# Fitting a minibinder to the loops of an endonuclease

How does a helical protein hold on to a surface made mostly of loops? This site on an endonuclease from Pseudomonadota mixes positively charged arginines and lysines with histidines, exposed backbone and nonpolar side chains such as leucine, isoleucine and proline. A partner, here an 88-residue minibinder, has to cover the nonpolar parts while making up for the water it strips from the polar ones.

Nothing here is measured in a laboratory: every structure and every outcome is a computed prediction.

Target sequence: MNKTTQNHARENRLNPTVPEKLIWQKILSRKQTGYKFLRQHPIGHYIPDFYCRELKLIIEIDGDSHCLQEDYDITRTTYFQSRSLRVLRFTNRDVLYNIEGVEQLLLQEIANIKNRF

Starting binder sequence: MEEFRERVRKFAEAILKFSEEQVKLLIEYGDDSPEEILEIVLYQAEAKMELEFGHLEEEGFEEEYKVVKEEEKKLIKRLRELVKREVQ

Backbone model:
């Protein structure tokens, strides 16, 4: 960790966590939503967990250790929003214990995006 | 210096391993041309190298940063070969 005070372990971690693997396998990979998601695609100074260019949608799986820095989360979200990117956040617990709810919320968000210009 | 170069090489190797999985996925999807796949993985690799090591240039670690750029060039060559191989 040598750049700034933020949690680089997540952004420089190239291996997905168990919750990230689960949402990927069950919901995102192979265009299961109808849209192509990329894993770990850098945008500016950040590396979101999942990104769909067509939807301008970022999906983040928030781990407990990453949530120790409030300013980092605010700055990160503000940055993505300034680029007209929508951020949908799930906890590890959401993914591990309510994957069906995660899918429902994601599909609703996709539908909401498609109802805009 | 030799420890630092090994750290950079290990980071670049991790990028290459990640990229191999991603190239296979992108080929399976069928939405991207070989040129587009290459652009994606090169962008990802260069951005990840800059995010991890770019501060060295600003902080005056010129020799370390030169090592980073040398290893980055090697990584880029390996990524081009990777995409060629997987697309065939």
């Amino acid at each position: 960790m040598n750049k700034t005070t933020q949690n680089h372990a997540r952004e420089n971690r190239l291996n997905p966590t168990v919750p990230e693997k689960l949402i990927w396998q069950k919901i995102l990979s192979r265009k299961q939503t109808g849209y192509k998601f990329l894993r770990q695609h850098p945008i500016g100074h950040y590396i979101p967990d999942f990104y769909c260019r067509e939807l301008k949608l970022i999906i983040e799986i928030d781990g407990d250790s990453h949530c120790l820095q409030e300013d980092y989360d605010i700055t990160r979200t503000t940055y993505f929003q300034s680029r007209s990117l929508r951020v949908l956040r799930f906890t590890n617990r959401d993914v591990l214990y309510n994957i069906e709810g995660v899918e429902q919320l994601l599909l609703q968000e996709i539908a909401n995006i498609k109802n805009r210009f | 210096m030799e420890e630092f170069r090994e750290r950079v090489r290990k980071f670049a190797e991790a990028i290459l391993k990640f990229s191999e999985e991603q190239v296979k996925l992108l080929i399976e999807y069928g939405d991207d041309s070989p040129e587009e796949i290459l652009e994606i993985v090169l962008y990802q690799a260069e951005a990840k190298m800059e995010l991890e090591f770019g501060h060295l240039e600003e902080e005056g670690f010129e020799e370390e940063y030169k090592v980073v750029k040398e290893e980055e060039k090697k990584l880029i060559k390996r990524l081009r070969e990777l995409v060629k191989r997987e697309v065939q």

All replacements are in the binder. Each step begins from the best design so far and is compared with it.

## The flanks of the interface

Problem 1. Does L51I, in helix 2, make the binder stickier to the target?

Solution. Yes, it is predicted to be stickier. Isoleucine rests against target H45 and I47, as leucine does, and binder F11 gains a contact with target L14. Branching nearer the backbone may fit this patch better, though the unchanged partners at position 51 leave the cause open. L51I is carried forward.

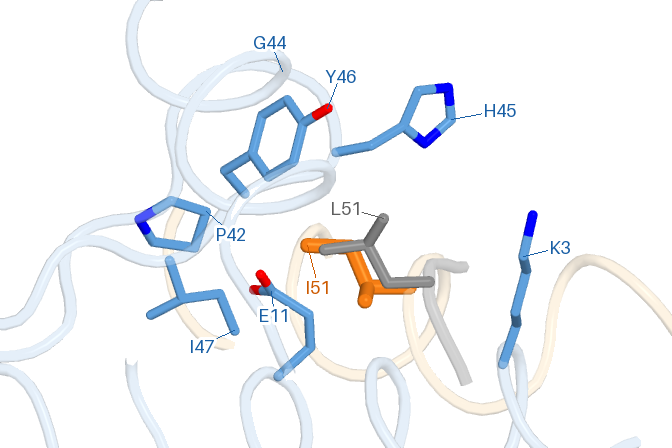
L51I near target P42, H45, Y46 and I47, with the old side chain gray, the new one orange and target residues blue. Dashes in these pictures mark polar contacts in a single prediction; the text follows the consensus of the predictions, so the two can differ.

Problem 2. Would L25E/Y29W, both in helix 1, be a gain or a loss for binding?

Solution. A predicted gain. L25 only leans on target W24, whereas E25 also hydrogen-bonds to it and forms a salt bridge with target R39. W29 gives up the tyrosine's hydrogen bond to the backbone of target R30, but still lies against R30, K31 and K36 and reaches S29 too. Charge pairing and a broader ring could each help, and the credit cannot be divided. Both replacements are kept.

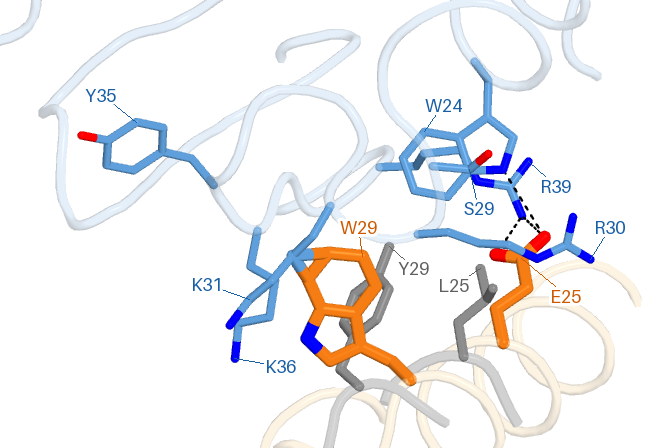
L25E/Y29W with target W24, S29, R30, K31, K36 and R39.

## Beside target H41 and P42

Problem 3. Does the Y43E variant, changed in helix 2, bind more tightly or more loosely than the best design so far?

Solution. More loosely, in the prediction. Y43 lies against target H41 and P42 and hydrogen-bonds to the P42 backbone. Glutamate still touches P42 and hydrogen-bonds to H41, but the backbone bond is gone. Binder Q44 picks up target Q40, while I51 loses target H45. The new contacts apparently cannot stand in for the tyrosine's ring and hydroxyl, so Y43 stays.

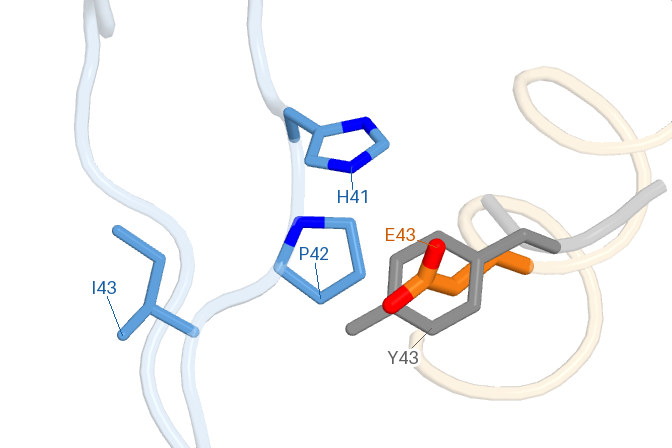
Y43E beside target H41, P42 and I43.

Problem 4. True or false: Y43W/E52D, both in helix 2, would boost affinity for the target.

Solution. False; predicted affinity falls sharply. Tryptophan covers target H41 and P42 but makes no hydrogen bond to the P42 backbone. D52 forms a salt bridge with target R13, where E52 has no steady partner in this design. The missing backbone bond is a plausible cause, although the two replacements are not tested apart. Neither is kept.

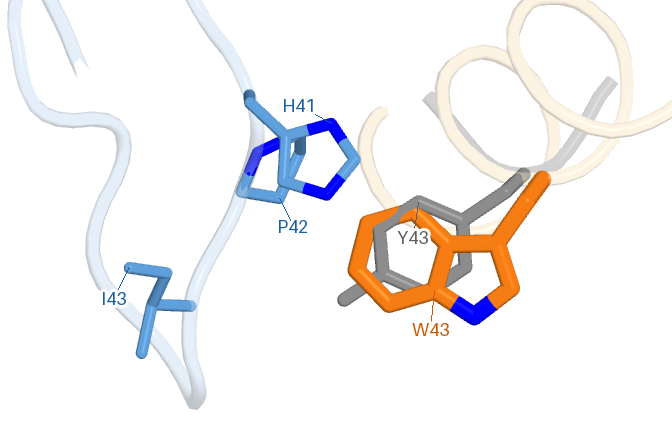
Y43W beside target H41, P42 and I43.

## Helix 1 and the following loop

Problem 5. What is the binding verdict on D32Q, in the loop between helices 1 and 2?

Solution. Unfavorable: weaker binding is expected. D32 forms a salt bridge with target K36, which the neutral glutamine only grazes. The negative charge seems to be what holds this lysine, so D32 is retained.

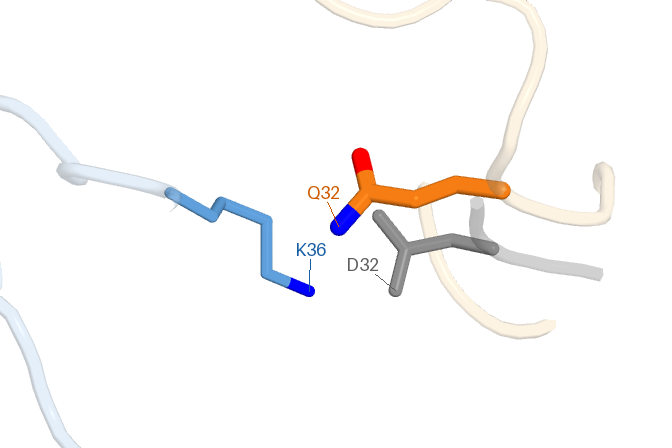
D32Q next to target K36.

Problem 6. Does R7Y/D31A, in helix 1 and the loop, reduce binding?

Solution. Yes, predicted binding drops a long way. R7 has no steady target contact to lose, while D31 has a salt bridge with target K31 that alanine cannot make. The variant has no reliable placement on the target, so its contacts cannot be read. The lost charge is a natural suspect, but R7Y could also disturb the binder itself. The pair is discarded.

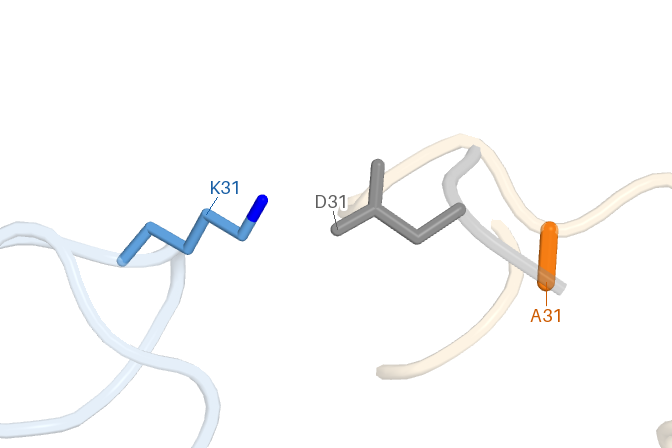
D31A near target K31, with the variant laid onto the earlier design's pose.

Problem 7. Does E28P, late in helix 1, make the binder stickier?

Solution. No, it is modelled as less sticky. The salt bridge from E28 to target R30 disappears, and proline finds no lasting partner. A new contact between binder F18 and target P16 does not make up for this. Proline also lacks the backbone NH that a helix uses, so strain may add to the cost of losing the charge. E28 stays.

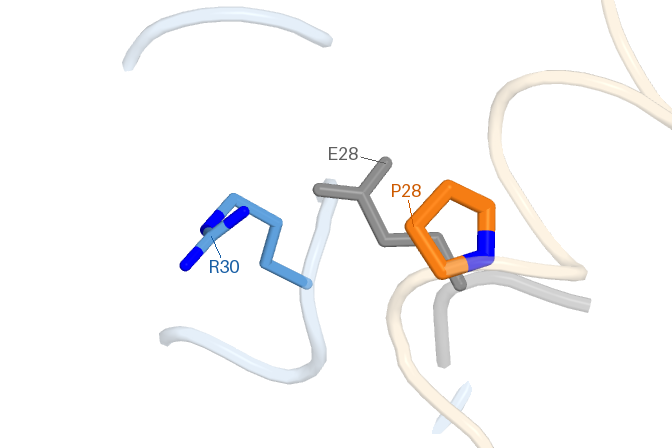
E28P next to target R30.

Problem 8. Would F18Y, in helix 1, be a gain or a loss?

Solution. A computed loss. F18 sits against target R39 and Q40. Tyrosine keeps Q40 but touches P16 instead of R39, and binder K48 loses a hydrogen bond to target Q40. The added hydroxyl may be hard to accommodate without shifting the ring and its neighbors. Phenylalanine is retained.

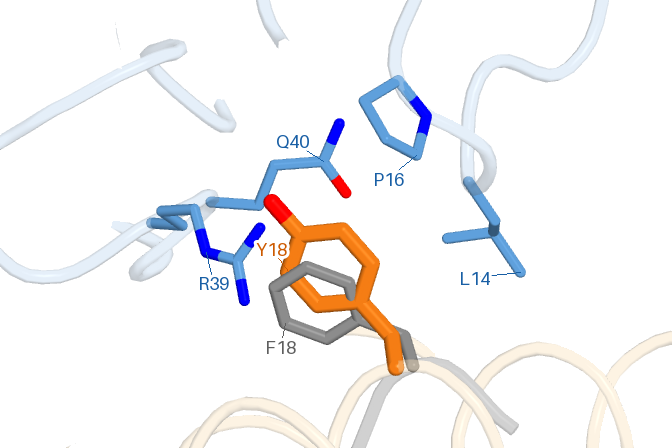
F18Y among target L14, P16, R39 and Q40.

## The face of helix 2

Problem 9. Would the Y43D variant hold the target more tightly or more loosely?

Solution. Far more loosely, by prediction. The tyrosine's packing on target H41 and P42 and its backbone hydrogen bond all vanish, as aspartate makes no steady contact with the target. It is probably too short to span the gap, and it offers no flat surface for the proline to rest on. Y43 stays.

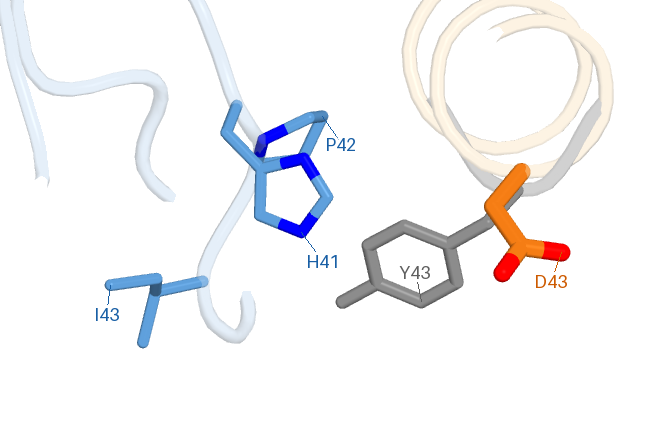
Y43D beside target H41, P42 and I43.

Problem 10. True or false: K48M, in helix 2, would raise affinity.

Solution. True, predicted affinity goes up. K48 lies against target L14 and Q40 and hydrogen-bonds to Q40. Methionine keeps both neighbors without that bond. A likely explanation is that an uncharged chain of similar length suits the leucine better and takes a positive charge away from an already basic site. K48M joins L51I and L25E/Y29W in the best design so far.

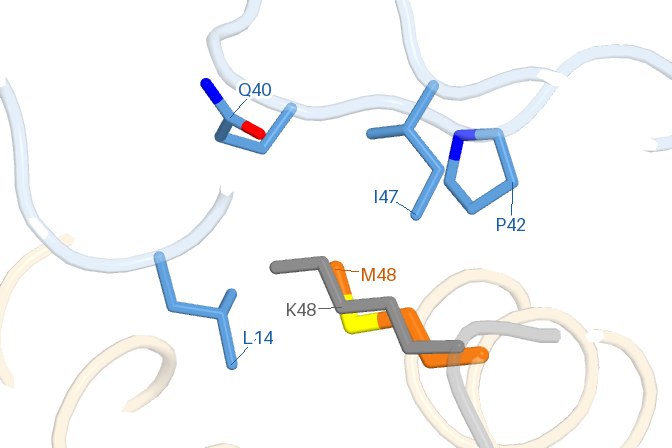
K48M among target L14, Q40, P42 and I47.

Problem 11. What is the verdict on Y43F/I51V, both in helix 2?

Solution. Strongly unfavorable for predicted binding. No dependable bound arrangement emerges. Phenylalanine lacks the hydroxyl that presumably links Y43 to the backbone of target P42, and valine has one carbon fewer than isoleucine for reaching target H45 and I47. Either small deletion could matter, and neither is adopted.

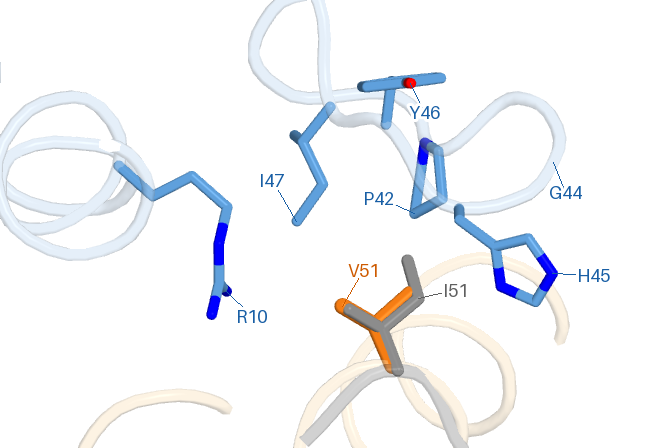
I51V near target P42, H45, Y46 and I47, with the variant laid onto the earlier design's pose.

Problem 12. With M48 now in place, does Y43E reduce binding?

Solution. Yes, and the predicted reduction is large. Glutamate touches only target P42, losing H41 and the backbone bond. Elsewhere, binder F11 meets target L14, W29 meets target K31, and Q44 hydrogen-bonds to the backbone of target R39. However, binder D31 no longer packs against target K31, nor I51 against target H45. These scattered changes suggest that the binder shifts without its tyrosine, and Y43E is again set aside.

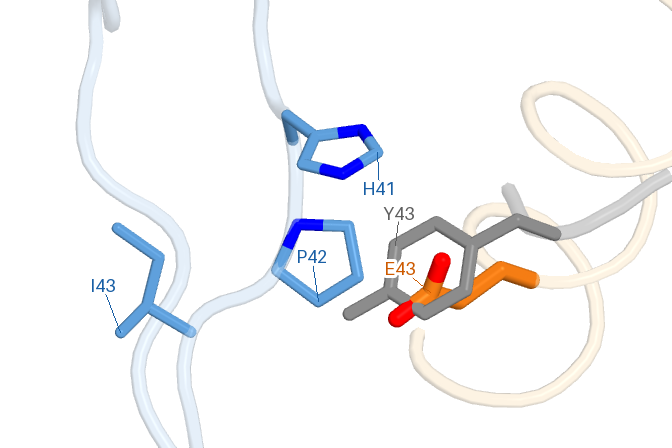
Y43E with target H41, P42 and I43.

## Around target Q40 and P42

Problem 13. Does F18Y make the M48-containing binder stickier?

Solution. No, it is predicted to be much less sticky. In this design F18 nestles against target L14, R39 and Q40, whereas the tyrosine variant cannot be placed with confidence. Contacts therefore cannot explain the size of the drop, though both steps with F18Y suggest that a hydroxyl is unwelcome here. F18 stays.

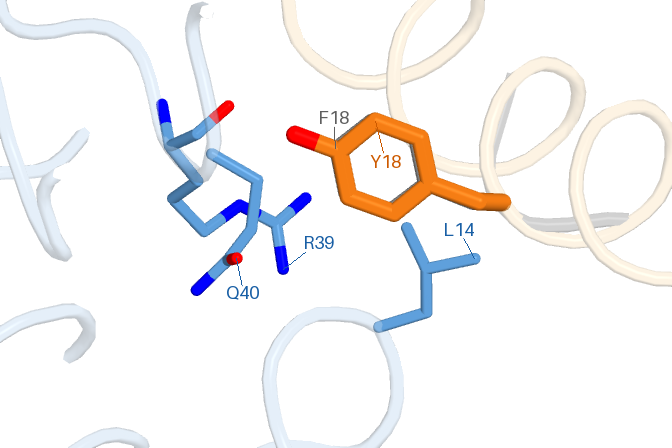
F18Y near target L14, R39 and Q40, with the variant laid onto the earlier design's pose.

Problem 14. Would Q44E, in helix 2, be a gain or a loss?

Solution. A large predicted loss. Q44 hydrogen-bonds to target H41 and rests on P42; with glutamate, the binding position becomes uncertain. The shapes are nearly identical, but glutamate is charged and lacks the amide's hydrogen-bond donor. This spot seems to favor the neutral amide despite the positive charges nearby, and Q44 is kept.

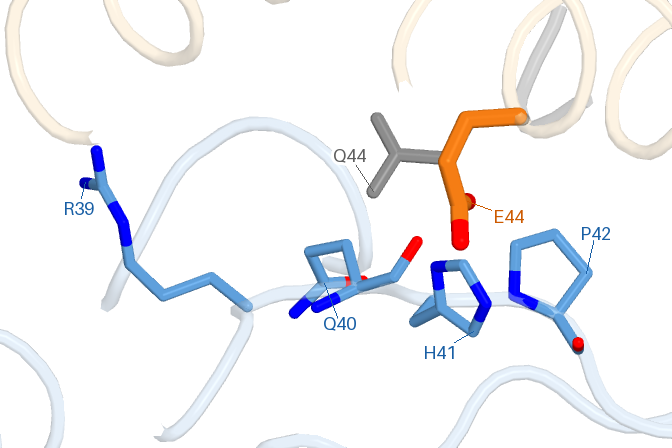
Q44E near target R39, Q40, H41 and P42, with the variant laid onto the earlier design's pose.

Problem 15. Is the grip of the Y43N variant tighter or looser than that of the best design so far?

Solution. Much looser, as computed. The variant settles into no trustworthy pose. Asparagine is neutral and can donate a hydrogen bond, but it probably lacks both the reach to the backbone of target P42 and the surface to cover H41 and P42. Unwanted negative charge thus cannot be the whole explanation at this position. Y43 stays.

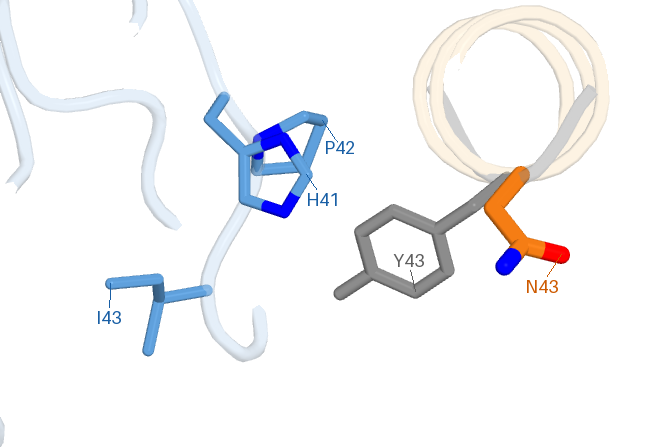
Y43N beside target H41, P42 and I43, with the variant laid onto the earlier design's pose.

Problem 16. True or false: Q44F/I51M, both in helix 2, would strengthen binding.

Solution. False; expected affinity goes far down. Phenylalanine cannot reproduce the hydrogen bond from Q44 to target H41, and flexible methionine replaces the branched isoleucine against target H45 and I47. The complex is too uncertain to show new contacts, and this step cannot apportion the loss. Both replacements are dropped.

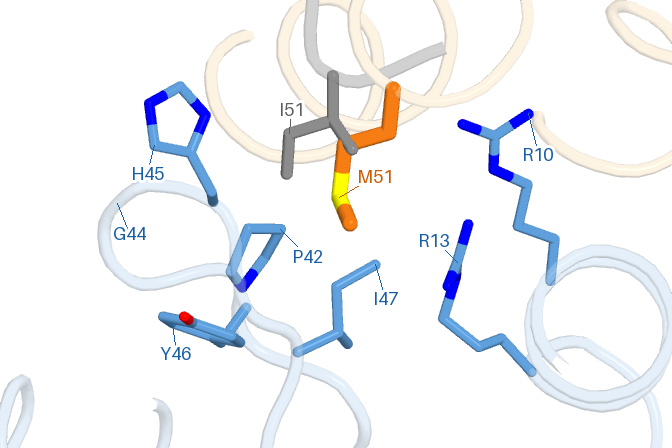
I51M near target R10, R13, P42, H45, Y46 and I47.

Problem 17. What is the verdict on Q44F alone?

Solution. Unfavorable, with much weaker predicted binding. The ring lies against target L14, Q40 and P42, but the hydrogen bond to H41 is lost, and binder M48 trades target Q40 for I47. Wider packing apparently cannot replace a well-placed amide. Q44F suffices for a large loss, so the effect of I51M itself remains unknown. Q44 stays.

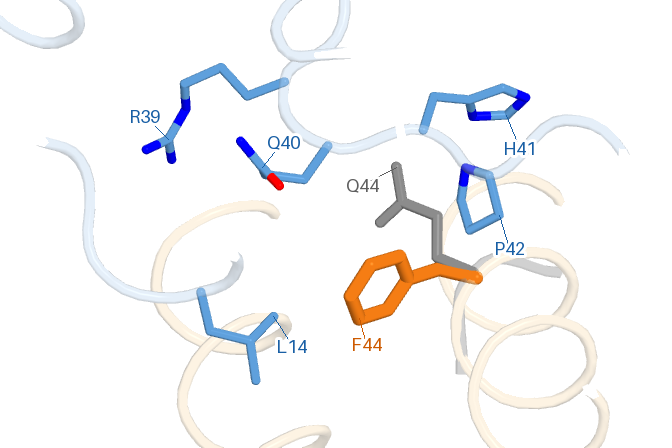
Q44F among target L14, R39, Q40, H41 and P42.

Problem 18. Does E28M/A47K, with one replacement each in helices 1 and 2, reduce binding?

Solution. Yes, the prediction is that it does. M28 loses the salt bridge to target R30 and makes no steady contact in its place. K47 touches target P42, as alanine does, and binder E25 gains packing against target W24. The lost bridge echoes E28P, but adding a lysine near a basic surface may also cost something. Neither replacement is kept.

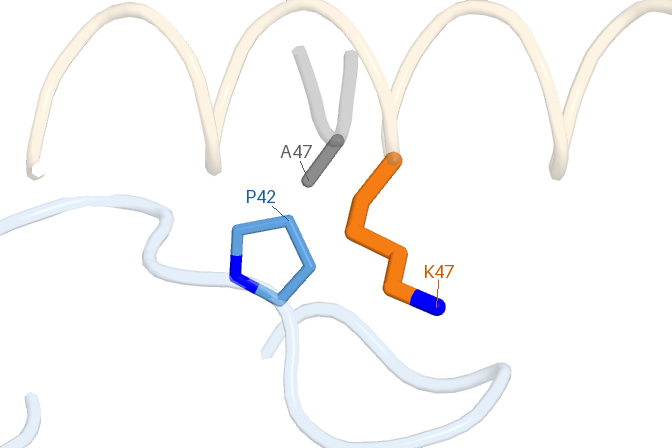
A47K next to target P42.

## The whole interface

The best design overall comes from step 10. It carries L25E/Y29W/K48M/L51I and is predicted, with a confidently modelled interface, to bind far better than the starting binder.

Final binder sequence: MEEFRERVRKFAEAILKFSEEQVKELIEWGDDSPEEILEIVLYQAEAMMEIEFGHLEEEGFEEEYKVVKEEEKKLIKRLRELVKREVQ

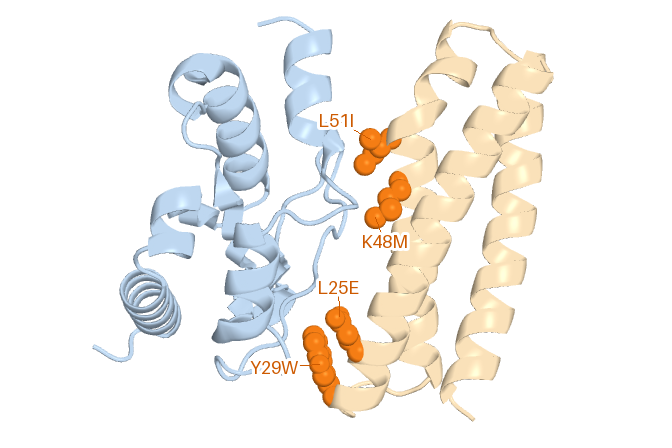
The final complex, with the target pale blue, the binder pale orange and the side chains that differ from the start as orange spheres.

At the center, the predictions favor binder Y43 and Q44 against target H41 and P42. Position 43 appears to need a ring together with a hydroxyl that reaches the backbone, and position 44 a neutral amide. Around them, the favored side chains are nonpolar: F18 against target L14, R39 and Q40, M48 against L14 and Q40, and I51 against H45 and I47. Binder A47 adds a small contact with target P42, and W29 covers target W24, S29 and R30.

At the rim, the predictions favor acids facing the target's basic residues. Binder E25 pairs with target R39, E28 with R30, D31 with K31, D32 with K36 and, in the final model, E52 with R13. The evidence is most direct for D32. Positions 25, 29, 31, 47 and 52 change only in pairs, so their separate contributions are uncertain.

The predictions argue against removing those rim charges, putting proline at 28, adding a hydroxyl at 18, or giving up Y43 or Q44. Acids that suit the rim are disfavored at 43 and 44, where shape and specific hydrogen bonds seem to count for more than the site's overall positive charge.